The target is an HMA domain-containing protein from Acetobacteraceae, and the stretch used here may be just one domain of it. HMA domains are best known for handling metal ions, often through a pair of cysteines like C14 and C17 here.

Target sequence: MVSMVTFKVDGMSCNGCSGKLQSALSSVPGVSSAQVTLDPAQAAIQYDEQKVTPVALRHVVEDVGFDVIA

The binder is a minibinder of 87 residues, built from helices.

Starting binder sequence: PHHRNRRYIRELRRVVRRLRRHLERGELNDEVVRLLDEAVDLAAQVAPDQPDDVDFLASLAQRFREKGQPRVLRRFIEEAEELIRQQ

Predicted complex (target, then binder):
Amino acid sequence: MVSMVTFKVDGMSCNGCSGKLQSALSSVPGVSSAQVTLDPAQAAIQYDEQKVTPVALRHVVEDVGFDVIA
Amino acid sequence: PHHRNRRYIRELRRVVRRLRRHLERGELNDEVVRLLDEAVDLAAQVAPDQPDDVDFLASLAQRFREKGQPRVLRRFIEEAEELIRQQ
């Protein structure tokens, strides 16, 4: 079953920023798609609940250098 | 041949090594901010054909100035090292 989570992300100010985050999220095992936008500043992620959790996905966002605010 | 870029690459590598030393020592101060700004300028010289990567480095430098977080500095160092490897 594919689930979706959307994070509001703080710290993305450029196309290079959103691209880096999108690549990082898309590379996570269990993520089927990641759509990262600047306006609105967010990441919408489709994932397999059996393979990855929203907490782990939030940590990926933070490791790229950003913050999850919602 | 890209002979002129070799000097910029060596200088960027030197600055990144200094940044990594500060990170390892927990020294998150104005010298780090200065080195980050220097690294961004050097990255623009090293990779003028990769503006998105340089923009990302610049955004991380600005975020470090605002927040002072070690994870932001670590990510900057990793991205700069990757940029160097791509040359």

Every structure and every outcome in this talk was computed; nothing was measured at the bench.

In the starting model, the binder's helices 3 and 4 lay against one end of the target. That surface combined a glycine-rich loop around G11, the two cysteines, a second loop at G65 and F66, and several charged residues: D10, E62, D63 and D67 on the acidic side, K20 on the basic side. From helix 3, the binder's F56 packed against C17, K20, V64 and F66, while R63 formed salt bridges with D10 and D67, hydrogen-bonded to the backbone of D10 and G65, and packed on G11. D52 and D55 sat against G16 and C14, and D53 paired with K20. From helix 4, R71 bridged to D67 and hydrogen-bonded to the backbone of E62 and F66, R75 rested on V64, and E79 paired with K20.

Each round tested one swap on the template, meaning the best design so far.

Round 1: F56L

The first swap put leucine in place of phenylalanine at binder position 56, on helix 3. Predicted affinity decreased sharply, so the starting design remained the template. F56 had packed on the target's C17, K20, V64 and F66; with L56, the model gave no pose it could trust, so there are no new contacts to compare. A likely reason is that leucine has no aromatic ring to fill that spot.

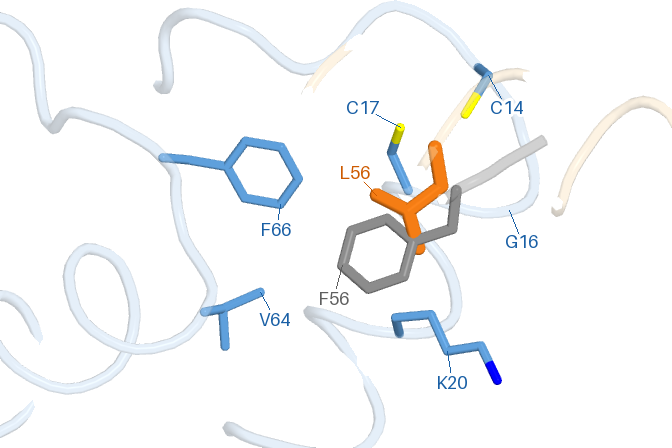
Close-up of F56L, with the old side chain in gray, the new one in orange, and target residues including C17, K20, V64 and F66 in blue. Dashes in these pictures mark polar contacts in a single prediction; the text goes by what most predictions agree on, which may be fewer bonds.

Round 2: K67Y

Next, tyrosine replaced lysine at binder position 67, near the end of helix 3. Predicted affinity was essentially unchanged, and the template stayed put. K67 had only grazed the target's D10 and D67, and Y67 only grazed D10. Elsewhere, the binder's R71 picked up packing on E62, with no visible benefit. With so little contact before or after, a flat result was perhaps unsurprising.

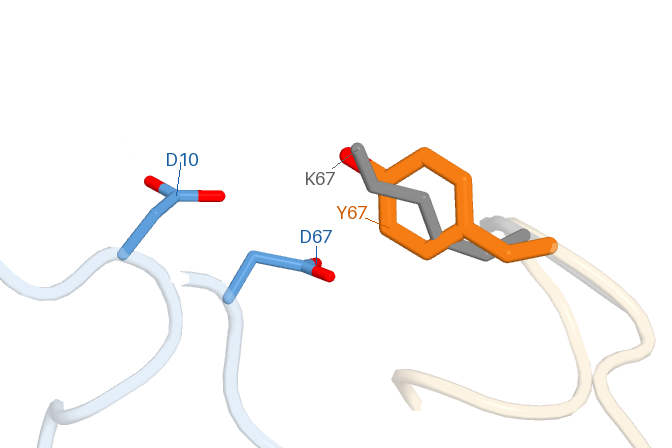
Close-up of K67Y beside target residues D10 and D67.

Round 3: K67R

The same position was then given arginine, which keeps the positive charge. Again the modelled interaction got neither stronger nor weaker, and the template was kept. This time the contacts did change: R67 formed salt bridges with both D10 and D67, where K67 had made only light contact. The contacts don't explain why that brought no gain. Possibly R63, already paired with the same two aspartates, left little to add.

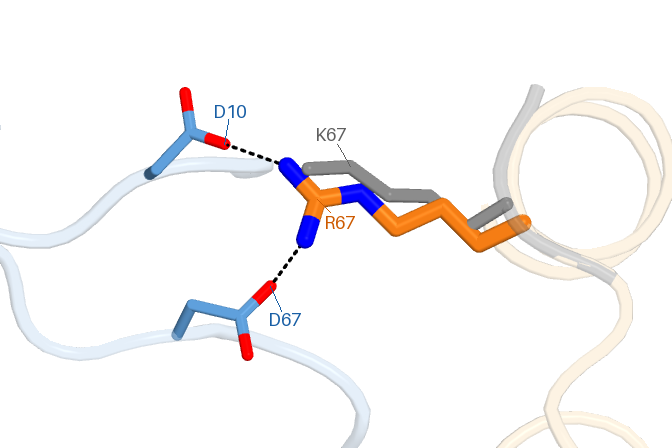
Close-up of K67R beside target residues D10 and D67.

Round 4: V33D

This swap moved to helix 2, trading valine for aspartate at binder position 33. It was expected neither to help nor to hurt, so the template did not change. Neither V33 nor D33 held any steady contact with the target. Even a change from greasy to charged probably matters little to binding when the residue sits away from the interface.

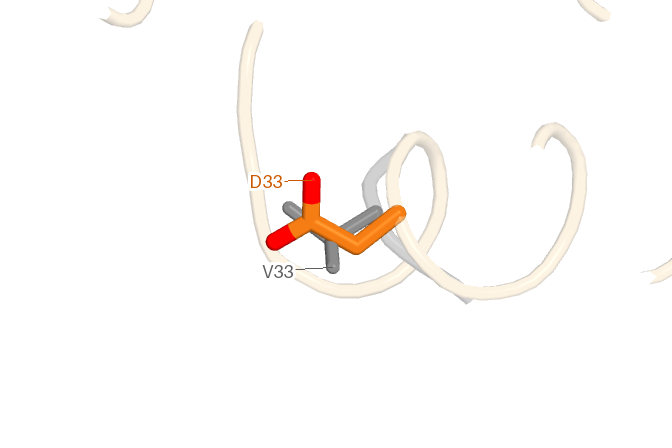
Close-up of V33D, where no target residue lies close enough to be drawn.

Round 5: R71F

On helix 4, phenylalanine took the place of arginine at binder position 71. The swap was expected to hurt badly, and the template was retained. R71 had been busy, with a salt bridge to the target's D67 and side-chain hydrogen bonds to the backbone of E62 and F66. The model could not place F71 with confidence. Phenylalanine has neither the charge nor the hydrogen-bonding groups to replace those contacts, which probably accounts for much of the loss.

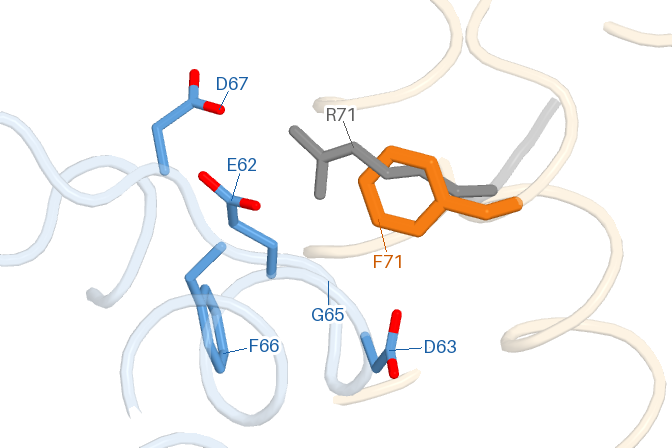
Close-up of R71F with target residues E62, D63, G65, F66 and D67.

Round 6: F56Y

Back at binder position 56, tyrosine replaced phenylalanine, adding a single hydroxyl group to the ring. Predicted affinity increased, and the design with Y56 became the new template. All the old packing, on C17, K20, V64 and F66, was kept, and the Y56 side chain gained a hydrogen bond to the backbone of V64. R71 also picked up packing on E62, but the same gain had come with no benefit in round 2. The new hydrogen bond is the likelier reason.

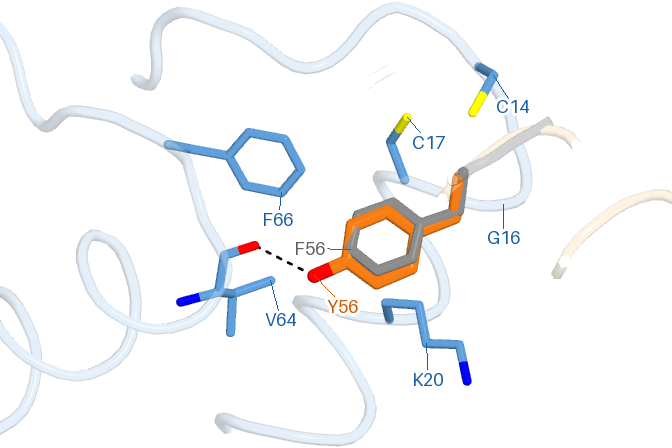
Close-up of F56Y with target residues including C17, K20, V64 and F66.

Round 7: Q62R

On the Y56 template, arginine replaced glutamine at binder position 62 on helix 3. The modelled interaction was about as strong as before, so the template carried on unchanged. Q62 had no steady contact with the target, whereas R62 hydrogen-bonded to S13. The contacts alone would have suggested a small gain. Perhaps that bond, made by a long and flexible side chain, was worth little overall.

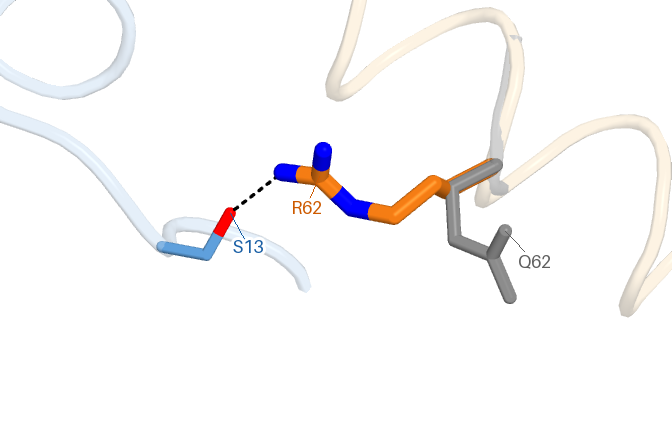
Close-up of Q62R with target residue S13.

Round 8: N5S

This one sat on helix 1, with serine replacing asparagine at binder position 5. Predicted affinity barely moved, and the template remained. Neither N5 nor S5 held a steady contact with the target. As with V33D, the simplest reading is that this position lies outside the interface.

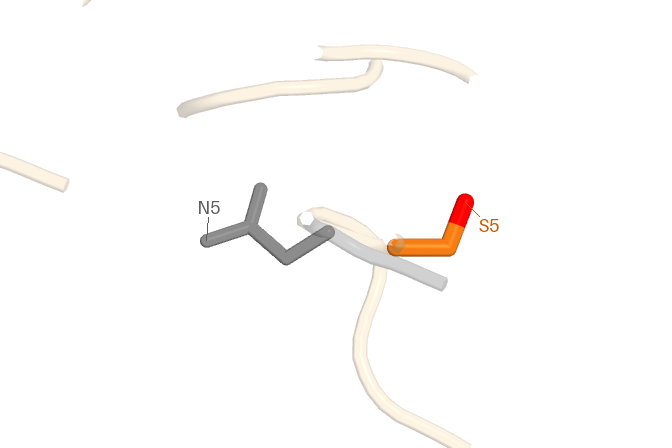
Close-up of N5S, where no target residue lies close enough to be drawn.

Round 9: Y56V

Valine now replaced the tyrosine at binder position 56. The result was expected to be a much weaker binder, so Y56 stayed in the template. V56 still packed on C17 and K20 and touched G16, but it lost the packing on V64 and F66 along with the hydrogen bond to the backbone of V64. Valine is small and has neither ring nor hydroxyl, so it probably could not cover the same ground.

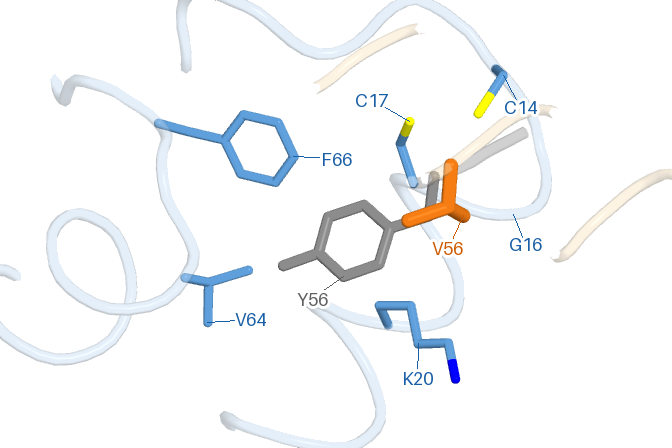
Close-up of Y56V with target residues including G16, C17, K20, V64 and F66.

Round 10: S59F

One helical turn further along helix 3, phenylalanine replaced serine at binder position 59. The modelled interaction got much weaker, and the template was not updated. On paper F59 gained a lot: S59 had only brushed S13 and C17, while F59 packed on G11, C17, G65 and F66. Yet Y56 lost its packing on F66, and R63 lost its packing on G11. The large ring probably crowded its neighbors.

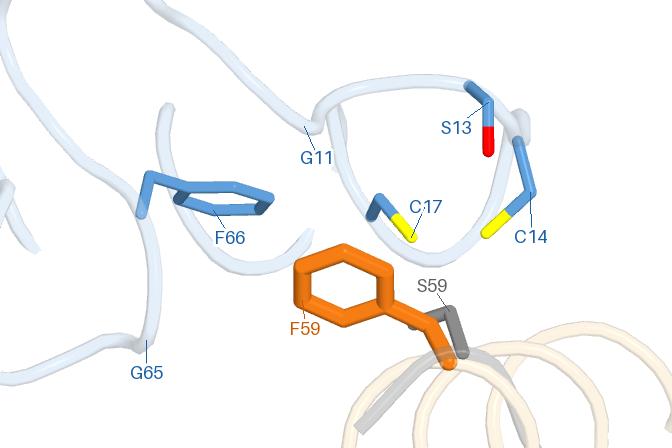
Close-up of S59F with target residues including G11, C17, G65 and F66.

Round 11: R63Y

At binder position 63, in the middle of the helix 3 contacts, tyrosine replaced arginine. Predicted affinity decreased, clearly though not drastically, and R63 was kept. The arginine's salt bridges with D10 and D67 and its hydrogen bond to the backbone of G65 gave way to hydrogen bonds to D10 and D67 and packing on D10, G11, F66 and D67. Nearby, S59 bonded to S13, L60 packed on G65, and K67 bridged to D10. Those gains did not make up the difference, perhaps because a neutral, bulky ring suits this acidic, glycine-lined spot poorly.

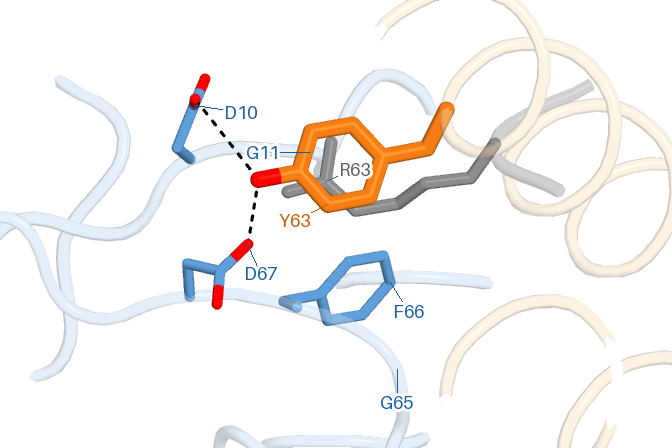
Close-up of R63Y with target residues D10, G11, G65, F66 and D67.

Round 12: S59Y

Position 59 of the binder came up again, this time with tyrosine for serine. It was expected to be a far weaker binder, and the template held. Y59 packed on G11, C17 and F66 and hydrogen-bonded to the backbone of G11 and G65. Meanwhile Y56 lost its packing on F66, and R63 lost its hydrogen bond to the backbone of G65. Since polar tyrosine fared as badly as phenylalanine had, size looks like the shared problem.

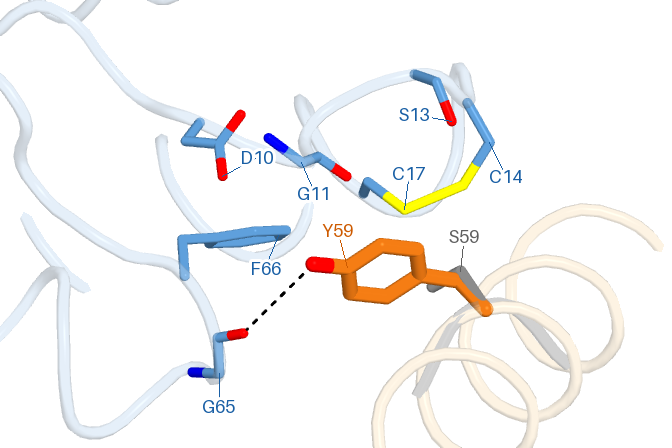
Close-up of S59Y with target residues including G11, C17, G65 and F66.

Round 13: R63F

Phenylalanine was then tried in place of R63. This swap was expected to hurt severely, so the arginine stayed. F63 packed on D10, G11, G65, F66 and D67, but the salt bridges and the hydrogen bond to the backbone of G65 were gone. S59 gained hydrogen bonds to S13 and to the backbone of G11 and S13, which did not rescue the design. A purely greasy ring next to two aspartates is a plausible culprit.

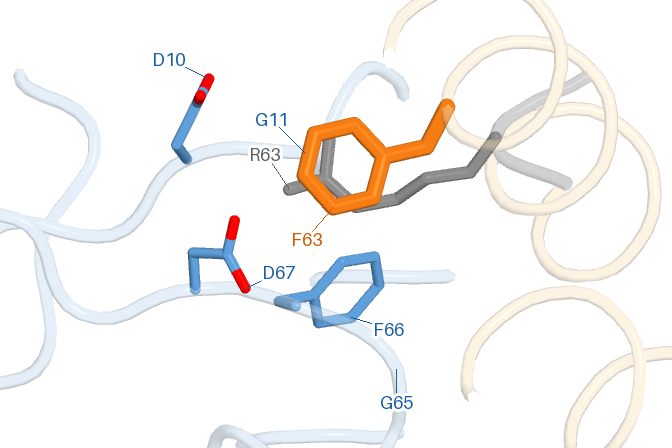
Close-up of R63F with target residues D10, G11, G65, F66 and D67.

Round 14: Y56W

Tryptophan, the largest aromatic side chain, replaced tyrosine at binder position 56. Predicted affinity dropped steeply, and Y56 remained. The tyrosine's packing and its hydrogen bond to the backbone of V64 had no counterpart to compare, because the model could not settle on a pose for W56. Tryptophan may simply be too big for this site.

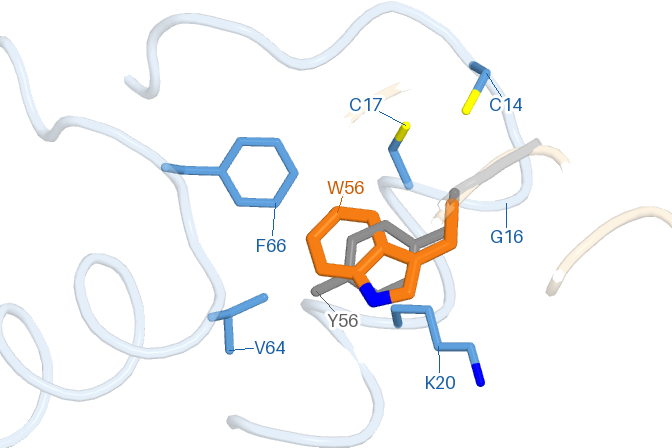
Close-up of Y56W with target residues including C17, K20, V64 and F66.

Round 15: R63N

Asparagine, short, polar and uncharged, took its turn at binder position 63. The modelled interaction got stronger, and the template now carried Y56 and N63. The salt bridges from position 63 to D10 and D67 were lost, but the N63 side chain hydrogen-bonded to the backbone of both G11 and G65 and still packed on G11. S59 bonded to S13, L60 packed on G65, and K67 bridged to D10, though R63Y had shown the same three gains and lost ground. What set asparagine apart was probably its compact, polar fit against the glycines.

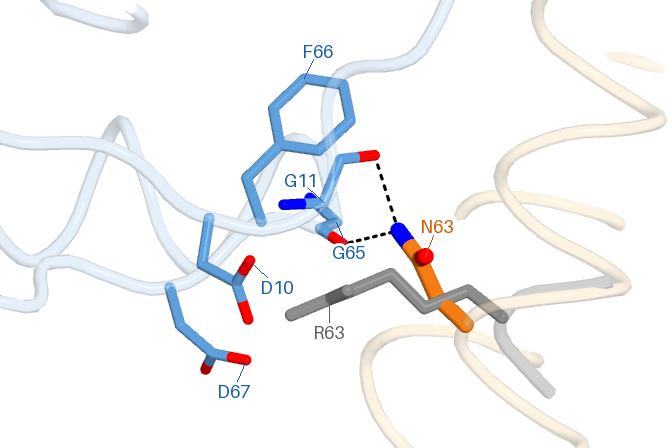
Close-up of R63N with target residues D10, G11, G65, F66 and D67.

Round 16: Y56F

On this newer template, phenylalanine went back in at binder position 56, removing only the hydroxyl. Predicted affinity fell a long way, so Y56 was kept. F56 packed on the same four residues, C17, K20, V64 and F66, and the one listed loss was the hydrogen bond to the backbone of V64. That mirrors round 6 and strengthens the inference that the hydroxyl matters.

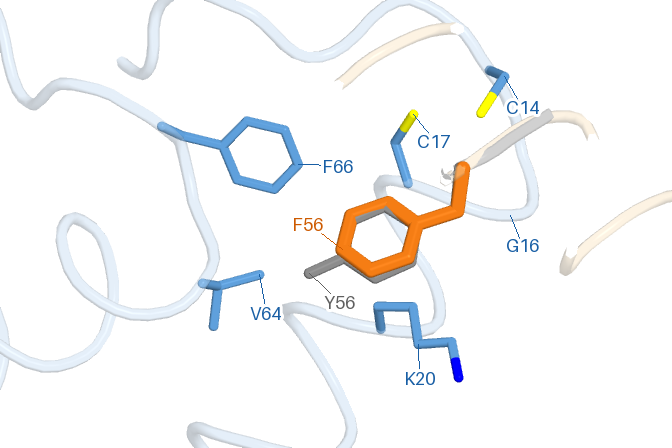
Close-up of Y56F with target residues including C17, K20, V64 and F66.

Round 17: Q69I

Isoleucine replaced glutamine at binder position 69, in the loop after helix 3. The change was expected to weaken binding greatly, and the template stood. Q69 had only skimmed D67, and I69 made no steady contact; V72 also lost its packing on G65. Those losses look too small to explain so large a drop, so the cause remains open.

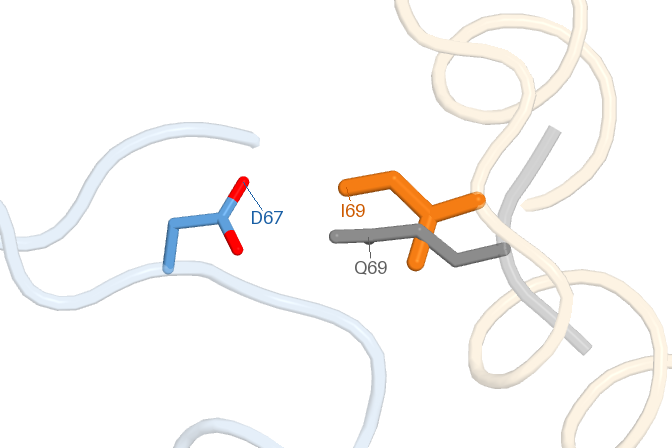
Close-up of Q69I with target residue D67.

Round 18: R71L

Leucine was tried at binder position 71 on helix 4. It was expected to be a weaker binder, and R71 was retained. L71 packed on E62 and D63, but the salt bridge with D67 and the hydrogen bonds to the backbone of E62 and F66 disappeared. As with R71F, an uncharged, greasy side chain probably could not replace arginine's polar contacts.

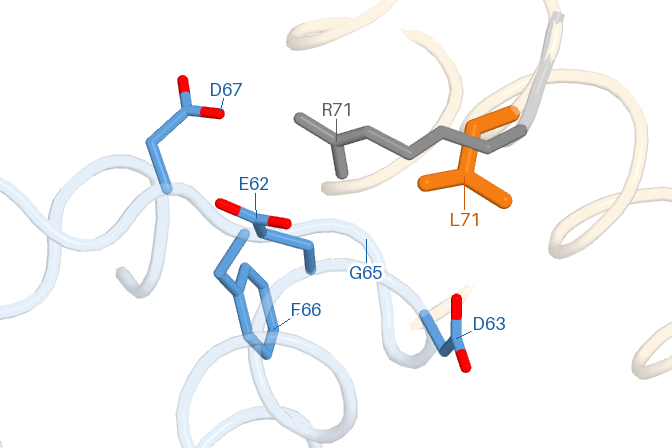
Close-up of R71L with target residues E62, D63, G65, F66 and D67.

Round 19: S59N

Last came asparagine for serine at binder position 59. Predicted affinity increased, and this design became the template. S59 had hydrogen-bonded to S13; N59 kept a bond to S13, added side-chain hydrogen bonds to the backbone of G11 and S13, and packed on C17. Asparagine probably offers more polar reach than serine without the bulk of the aromatics.

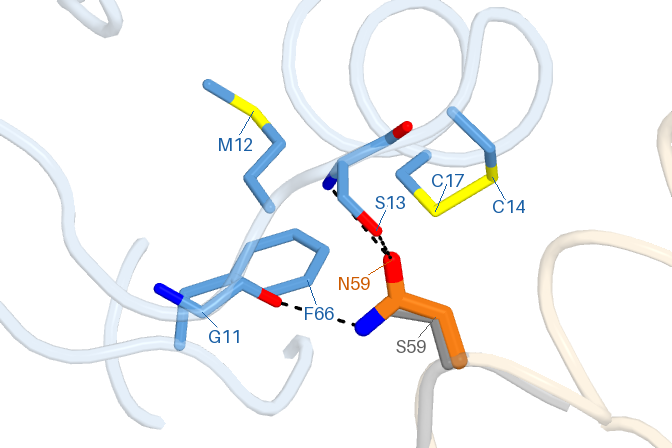
Close-up of S59N with target residues including G11, S13, C14 and C17.

Where the template ended up

The best design overall was this last one, carrying F56Y, R63N and S59N. It was predicted to bind far more strongly than the starting design, and the model was confident of its interface.

Final binder sequence: PHHRNRRYIRELRRVVRRLRRHLERGELNDEVVRLLDEAVDLAAQVAPDQPDDVDYLANLAQNFREKGQPRVLRRFIEEAEELIRQQ

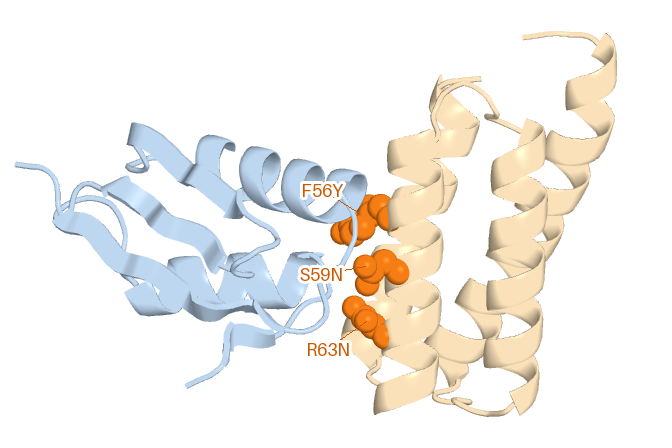
The whole final complex, with the target in pale blue, the binder in pale orange, and the side chains that differ from the start as orange spheres.

What this target wants from a binder

The predictions favor a helix 3 that meets the target with well-sized polar side chains. At position 56, they favor tyrosine: a ring to pack on C17, K20 and F66, plus a hydroxyl to bond to the backbone of V64. Phenylalanine was weaker, and leucine, valine and tryptophan all fared badly.

At positions 59 and 63, beside the glycine-rich loop, they favor asparagine, small enough to fit and polar enough to bond to the backbone of G11, along with S13 from position 59 and G65 from position 63. Large aromatics hurt at both positions, even when they added contacts. Arginine at 63 was workable but second best.

At position 71, arginine is worth keeping for D67 and the backbone of E62 and F66; both greasy replacements lost ground. Position 67 tolerated tyrosine and arginine, but only while R63 was present. In the final model K67 bridges to D10 and D67, so that tolerance may no longer hold. Glutamine at 69 seems worth keeping, for reasons the contacts leave unclear.

D53 and E79 both pair with the target's K20, which makes chemical sense, but neither was tested. The broader lesson is that more contacts did not reliably mean stronger predicted binding: what a new side chain displaced seemed to count as much as what it touched.